A histidine marks this site: the conserved residue that gives histidine phosphatases their name, here in a family member from Pseudomonadota. The binder is a helical miniprotein of 73 residues. All structures and binding outcomes here come from a prediction model, and none has been measured.

Target: MHQLLLLRHAKAARDAPGQSDRDRPLAPRGRADAAALRQAMRALGLTPDLVLVSPALRTRQTLAALEPWEDTPLVDSLDPLYLADPPTLAAMLADVAETVRSVLVIGHNPGLHALARRLAETTPGEAARRLAEGFPTSALAEFAIPGPWRRPGSARLIRFLTPGDRAGAGE

Starting binder: MDRRLRDFSPEELRRYAEAYIRLIRDIERRHGPLPERAYKRLVRDAIDDIESPEQERALLKYFNRDMAERRAR

Structure prediction before any mutation:
């Protein structure tokens, strides 16, 4: 049984001067959301063995806001993860060593949302329905993966966390 | 000075919009039409990554056309 954590980066700045899309930093709201996510992950014991992170500044800053974990994960910054589509994401995951039990992917929509929806489609319930209807910045989806990374089988959505849940502001 | 900072190219914006619309249509193909509130939430999710008011407005034109096509069906 493997654990897959899919995380959309936190809210990026719209007004940052002078840089490409890859270089947009987190907005103040994004930093606050990432800090709240860190607390939720600690409370739930979500501790990855491996982080696959897009090279964009916003995804790397999201990772930095979650660090440190008690047991330091391996971190791979992978160029193909930048705005990756679902086949690219699936190929990255298929290459993970089978000794790795827990993977955190920090990436971008719509590819990340599309993959998450596909993985959740066999899971009944409200969390899967909420996931299909939106995957906002700082959203985290936790999946149980029954098979090996190379052939994962039918995933099960265990949790879907969004900033509204963590802030207690539901509305 | 490179004005590409914080901006998608027109081609990148088009690909981004098309990928989002494809995601929405995949959801609806499997689960039936999304309620308008859920559709708008997905549009808001898409806008969160867009840097400029001009690009936001351009992106919204793609979604507005898709919504009109949905209502005409």
């Amino acid at each position: 049984m493997h654990q897959l954590l899919l995380l959309r980066h936190a809210k990026a700045a719209r007004d940052a001067p002078g840089q490409s899309d890859r270089d947009r930093p987190l907005a103040p709201r994004g930093r606050a959301d990432a800090a709240a996510l860190r607390q939720a992950m600690r409370a739930l014991g979500l501790t990855p063995d491996l982080v696959l992170v897009s090279p964009a500044l916003r995804t790397r800053q999201t990772l930095a806001a979650l660090e440190p974990w008690e047991d330091t994960p391996l971190v791979d910054s992978l160029d193909p993860l930048y705005l990756a589509d679902p086949p690219t994401l699936a190929a990255m995951l298929a290459d993970v060593a089978e000794t790795v039990r827990s993977v955190l992917v920090i990436g971008h929509n719509p590819g990340l949302h599309a993959l998450a929806r596909r993985l959740a489609e066999t899971t009944p319930g409200e969390a899967a329905r909420r996931l299909a209807e939106g995957f906002p910045t700082s959203a985290l989806a936790e999946f149980a993966i029954p098979g090996p990374w190379r052939r994962p089988g039918s995933a099960r959505l265990i949790r879907f966390l969004t900033p509204g849940d963590r802030a207690g502001a539901g509305e | 000075m490179d004005r590409r900072l914080r901006d998608f190219s027109p081609e990148e914006l088009r690909r981004y919009a098309e990928a989002y619309i494809r995601l929405i249509r995949d959801i609806e193909r499997r689960h039936g039409p999304l309620p308008e509130r859920a559709y708008k939430r997905l549009v808001r999710d898409a806008i969160d990554d867009i840097e400029s008011p001009e690009q936001e407005r351009a992106l919204l034109k793609y979604f507005n056309r898709d919504m009109a096509e949905r209502r005409a069906r």

Each design edits the best binder so far, called the parent.

The first design combines K40R, D45N and I50F. Asp45 hydrogen-bonds with the target's Arg8 and Phe135, Ile50 grazes its Arg14, and Lys40 has no steady partner. The predicted consequence for complex formation is a loss. The model cannot place this binder reliably, so the cause stays open.

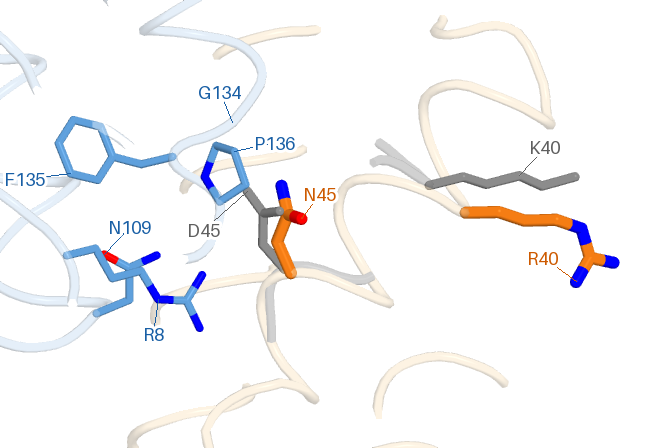
D45N and K40R with target Arg8, Asn109 and Phe135, showing old side chains in gray, new ones in orange and target residues in blue. Each close-up shows one of several predicted models, with close polar atoms joined by dashes; the discussion ignores those that don't recur across predictions.

Next come R6A, D26Q, L42F and D49N. Arg6 and Leu42 rest against the target's Pro17 and Glu133, Asp26 brushes its Arg118, and Asp49 binds its Arg8, His9 and Arg24. Predicted binding is far worse than the parent's. No dependable pose emerges, though removing a charge from this basic pocket is a plausible cost.

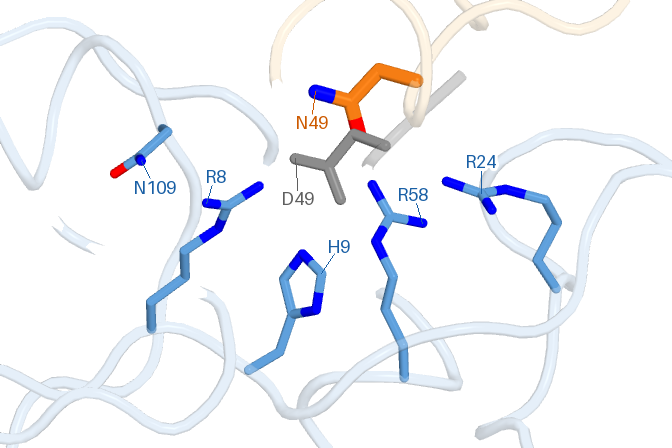
D49N with target Arg8, His9, Arg24 and Arg58.

F8I, L23A and D48P replace residues that meet the target's Asp21, His113 and Ala114, and Lys11, respectively. With these installed, the binder is expected to be much inferior. Its placement is uncertain. Alanine may leave a gap, and proline may disrupt helix 2.

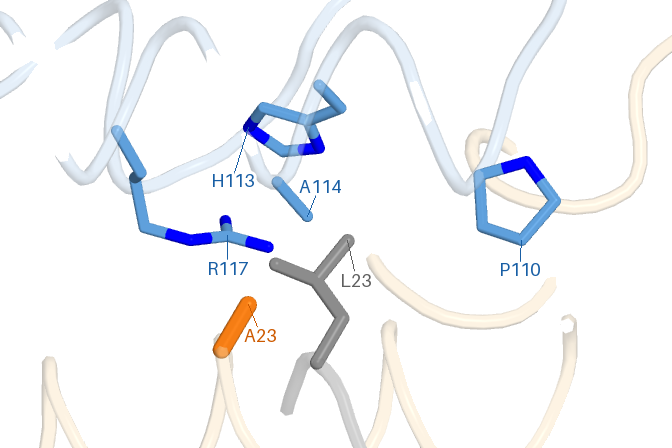
L23A with target Pro110, His113, Ala114 and Arg117.

I27L alters a helix 1 residue lying against the target's Arg117. The computed consequence is a loss. With no trustworthy pose, contacts cannot explain it, but side-chain shape may matter, since the two residues are isomers.

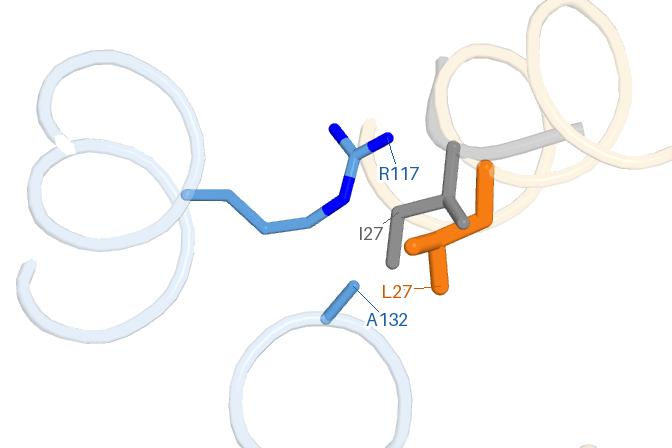
I27L with target Arg117 and Ala132.

Another design carries L5H, R41K, D48N and E56G. Leu5 lies along the target's Gly18 to Ser20, Arg41 and Asp48 form salt bridges with its Glu133 and Lys11, and Glu56 has no lasting contact. Predicted binding falls far below the parent's. The pose is unresolved, though weakened charge pairing could contribute.

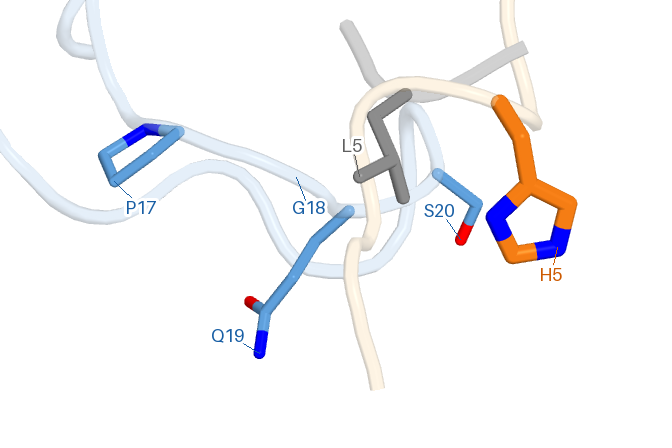
L5H, laid onto the parent's pose, with target Pro17 to Ser20.

R30V replaces a helix 1 arginine that pairs with the target's Glu121 but also sits near its Arg117 and Arg118. The edited binder is expected to be superior. Valine rests against Glu121, and relief from like-charge repulsion probably outweighs the lost salt bridge. This becomes the parent.

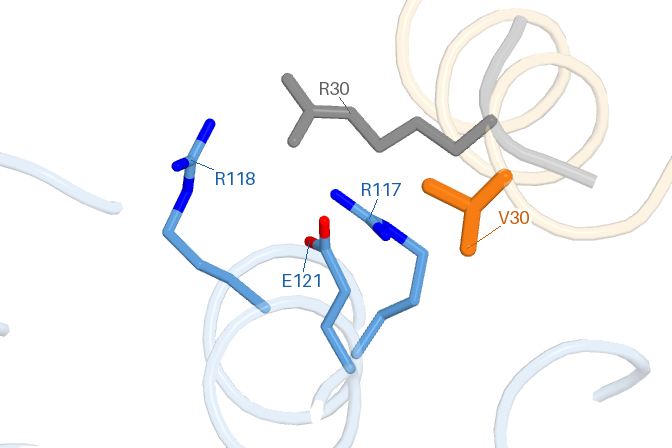
R30V with target Arg117, Arg118 and Glu121.

Y16F, D49E and P53E follow. Tyr16 covers the target's Pro110, Asp49 binds its Arg8, His9 and Arg24, and Pro53 has no steady partner. The predicted result is a gain. Phe16 still covers Pro110, and Glu53 skims the target's Arg14. Glu49 keeps the old partners and adds the target's Arg58, Leu83, His108 and Asn109. Its longer reach into the basic pocket is the likeliest reason, although no design tests it alone. All three edits carry forward.

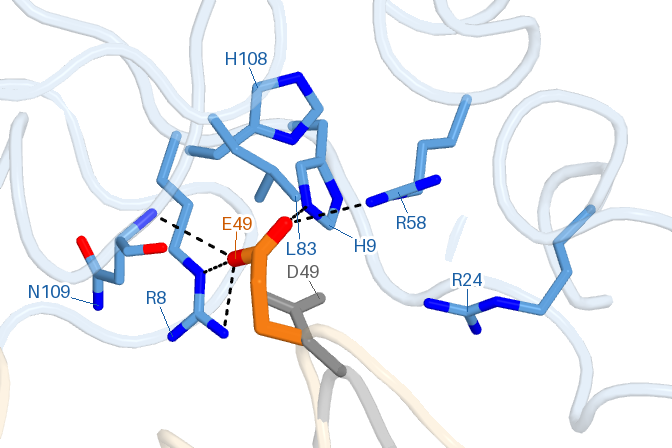
D49E with target Arg8, His9, Arg24, Arg58 and His108.

The next edits are H31Q, R41K, D45E and E56R. His31 touches the target's Ala132, Arg41 grazes its Glu133, and Asp45 and Glu56 pair with its Arg8 and Arg14. Modelled binding is far worse than the parent's. The binder shifts, losing both salt bridges and the one from Asp48 to target Lys11. The charge reversal at 56 and the longer acid at 45 are both suspects.

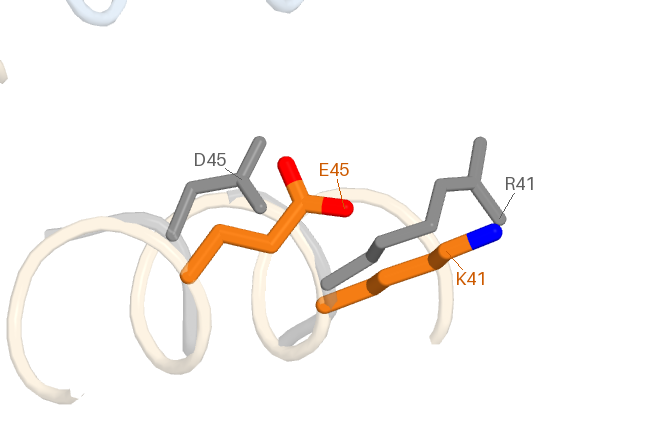
D45E and R41K, with the parent laid onto the new pose and no target residue close enough to draw.

E51L changes a loop residue that now pairs with the target's Lys11, lies against its Arg14 and shares a backbone hydrogen bond with its Asp15. This binder is predicted to be inferior. Leucine makes only glancing contacts, apparently too little in this parent to replace the polar ones.

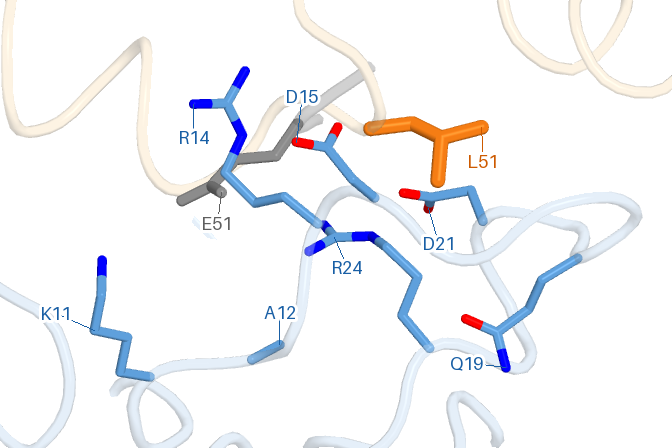
E51L with target Lys11, Arg14, Asp15, Asp21 and Arg24.

E51L is then combined with V30H and I50M. Val30 touches the target's Glu121, and Ile50 brushes its Asp21 and Arg24. The computed consequence is a gain. His30 hydrogen-bonds to the Glu121 backbone, while Met50 stays peripheral. Leu51 now keeps the Asp15 backbone bond and settles against Asp21 and Arg24. Since E51L loses alone, the gain presumably depends on one or both companions. This design becomes the parent.

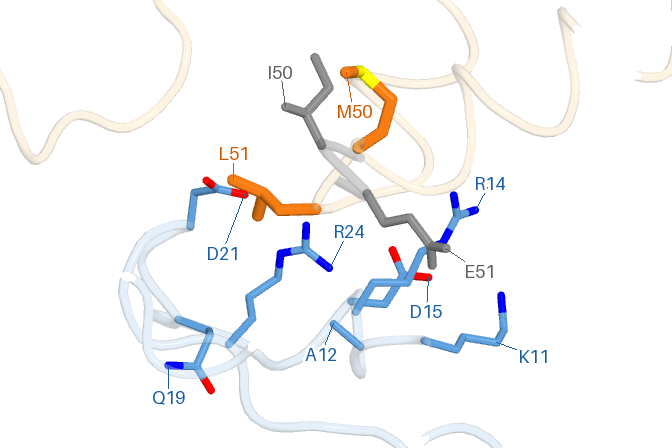
E51L and I50M with target Arg14, Asp15, Asp21 and Arg24.

Of the residues changed by S9T, H31Y and R44Q, only His31 has a steady target partner, Ala132. Predicted binding is on par with the parent's. Tyr31 also reaches the target's Arg129, with no evident net benefit, and the other two stay uninvolved. The parent stands.

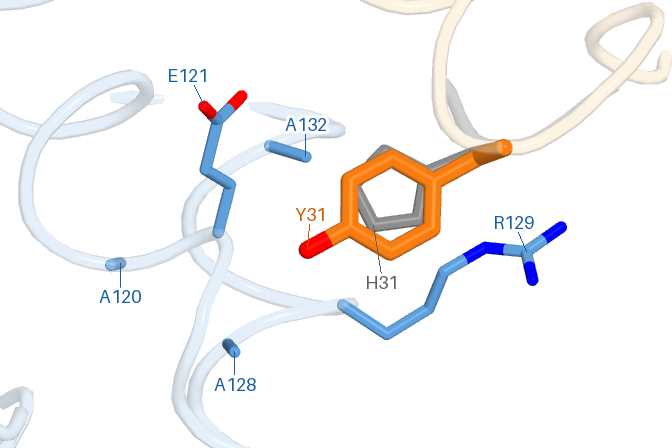
H31Y with target Arg129 and Ala132.

H31Y returns with D7G, F8W and R37W. Asp7 contacts the target's Ser20 and Asp21, Phe8 meets its Leu83, and Arg37 has no lasting partner. With these installed, the binder is expected to be superior. Gly7 gives up its contacts, but Trp8 spans Asp21 and Leu83, Trp37 lies against the target's Glu133, and Tyr31 again reaches Arg129. The tryptophans' broad surfaces may explain the gain, though neither is tested alone. All four edits carry forward.

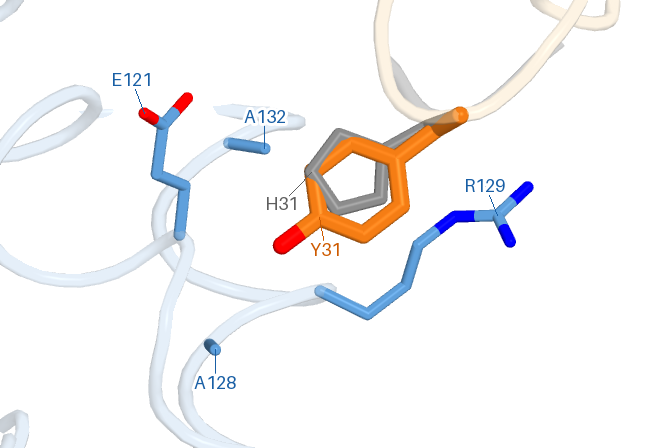
H31Y with target Glu121, Arg129 and Ala132.

R6K, L42M and D48A come next. Arg6 skims the target's Gly18 and Gln19, Leu42 rests on its Glu133, and Asp48 pairs with its Lys11. The predicted consequence is a loss. Lys6 stays marginal, Met42 meets the target's His113 instead, and Ala48 cannot form the salt bridge. Binder Tyr20 also loses its hydrogen bond to target Asn109. Either missing bond could contribute.

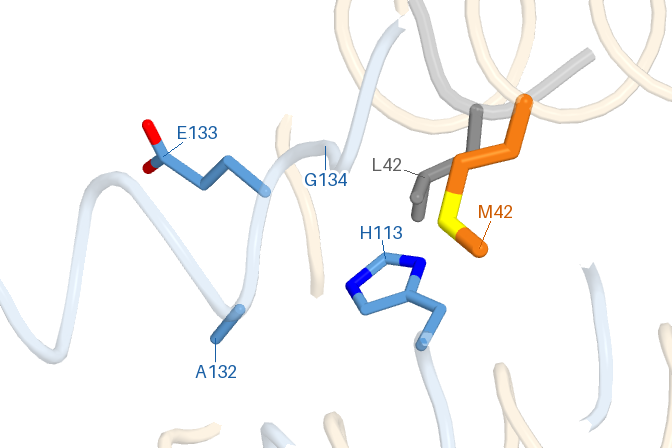
L42M with target His113 and Glu133.

A further design has F16D, I47M, M50F and E53K. Phe16 covers the target's Pro110, Glu53 hydrogen-bonds with its Asp15, and Ile47 and Met50 graze its Arg14. Computed binding is far worse than the parent's. Asp16 leaves Pro110, Lys53 loses the hydrogen bond, and positions 47 and 50 offer little. Binder Trp8 and Tyr20 lose contacts too. Putting a charge where a ring covered proline is a likely contributor.

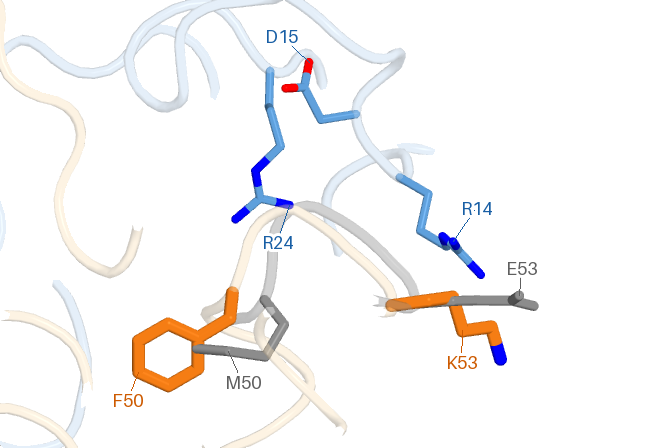
E53K and M50F with target Arg14, Asp15 and Arg24.

L5M, Y20F and A38V act on three separate segments. Leu5 shares a backbone bond with the target's Ser20, Tyr20 hydrogen-bonds to its Asn109 beside Pro110, and Ala38 touches its Glu133. The binder is predicted to be much inferior. Val38 keeps its contact, but Met5 disengages and Phe20 retains only Pro110. The missing hydroxyl and the released loop may both matter.

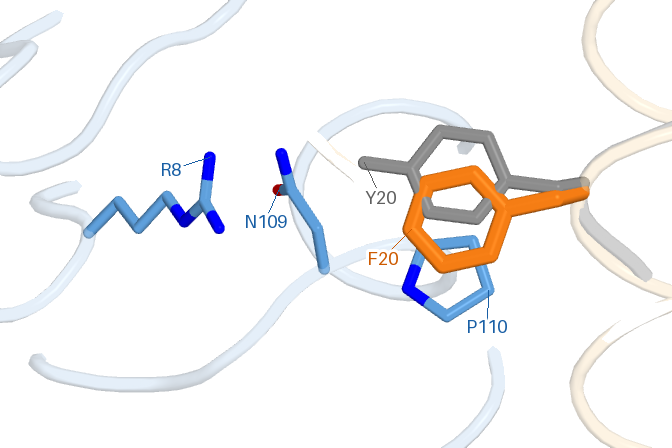
Y20F with target Arg8, Asn109 and Pro110.

Y20T is tried with R41K, D45N and E53L. Besides the Tyr20 contacts, this involves the hydrogen bonds of Asp45 with target Arg8 and Phe135 and of Glu53 with target Asp15, plus Arg41's light touch on target Glu133. The modelled consequence is a loss. Asn45 keeps its bonds and Lys41 stays marginal, but Thr20 hardly reaches Pro110, and both Leu53 and Leu51 lose their bonds to Asp15. The changes at 20 and 53 therefore look the likelier causes.

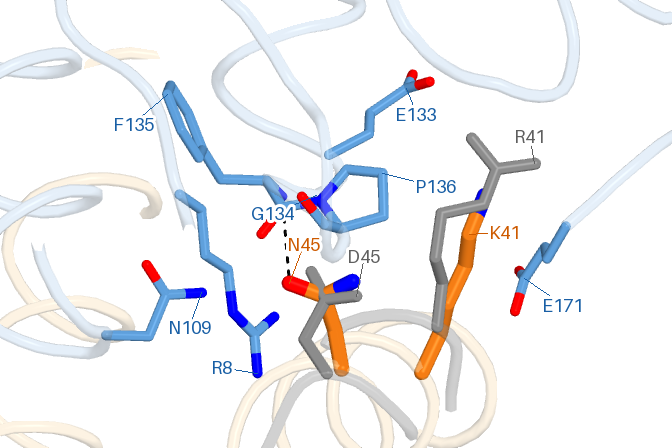
D45N and R41K with target Arg8, Glu133, Gly134 and Phe135.

The best design overall is the one that adds D7G, F8W, H31Y and R37W to the inherited Y16F, V30H, D49E, I50M, E51L and P53E. It is predicted to bind far better than the start, with a confidently modelled interface.

Final binder: MDRRLRGWSPEELRRFAEAYIRLIRDIERHYGPLPEWAYKRLVRDAIDEMLSEEQERALLKYFNRDMAERRAR

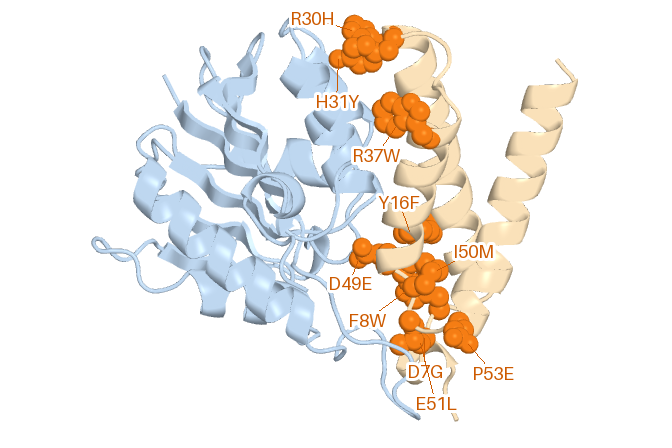
The final complex, with the target pale blue, the binder pale orange and side chains that differ from the start as orange spheres.

The predictions favor acids facing this target's basic residues: binder Glu49 in the pocket of Arg8, His9 and Arg58, Asp48 at Lys11, Glu56 at Arg14, and Asp26 at Arg117 and Arg118. The shorter Asp45 bonds with target Arg8 and the Phe135 backbone.

Along helix 1, they favor a ring at 16 over the target's Pro110, tyrosine at 20 for its Asn109, Leu23 against its His113 and Ala114, isoleucine at 27, and valine or histidine at 30. Binder Trp8 and Trp37 add surface against target Leu83 and Glu133, while Leu5, Leu51 and Glu53 hold the target loop from Asp15 to Ser20 through backbone hydrogen bonds.

The clearest things to avoid are arginine at 30, leucine at 27, and E51L without its companions. Every design that replaces Tyr20, Asp45 or Asp48 also loses in the predictions, although always alongside other edits.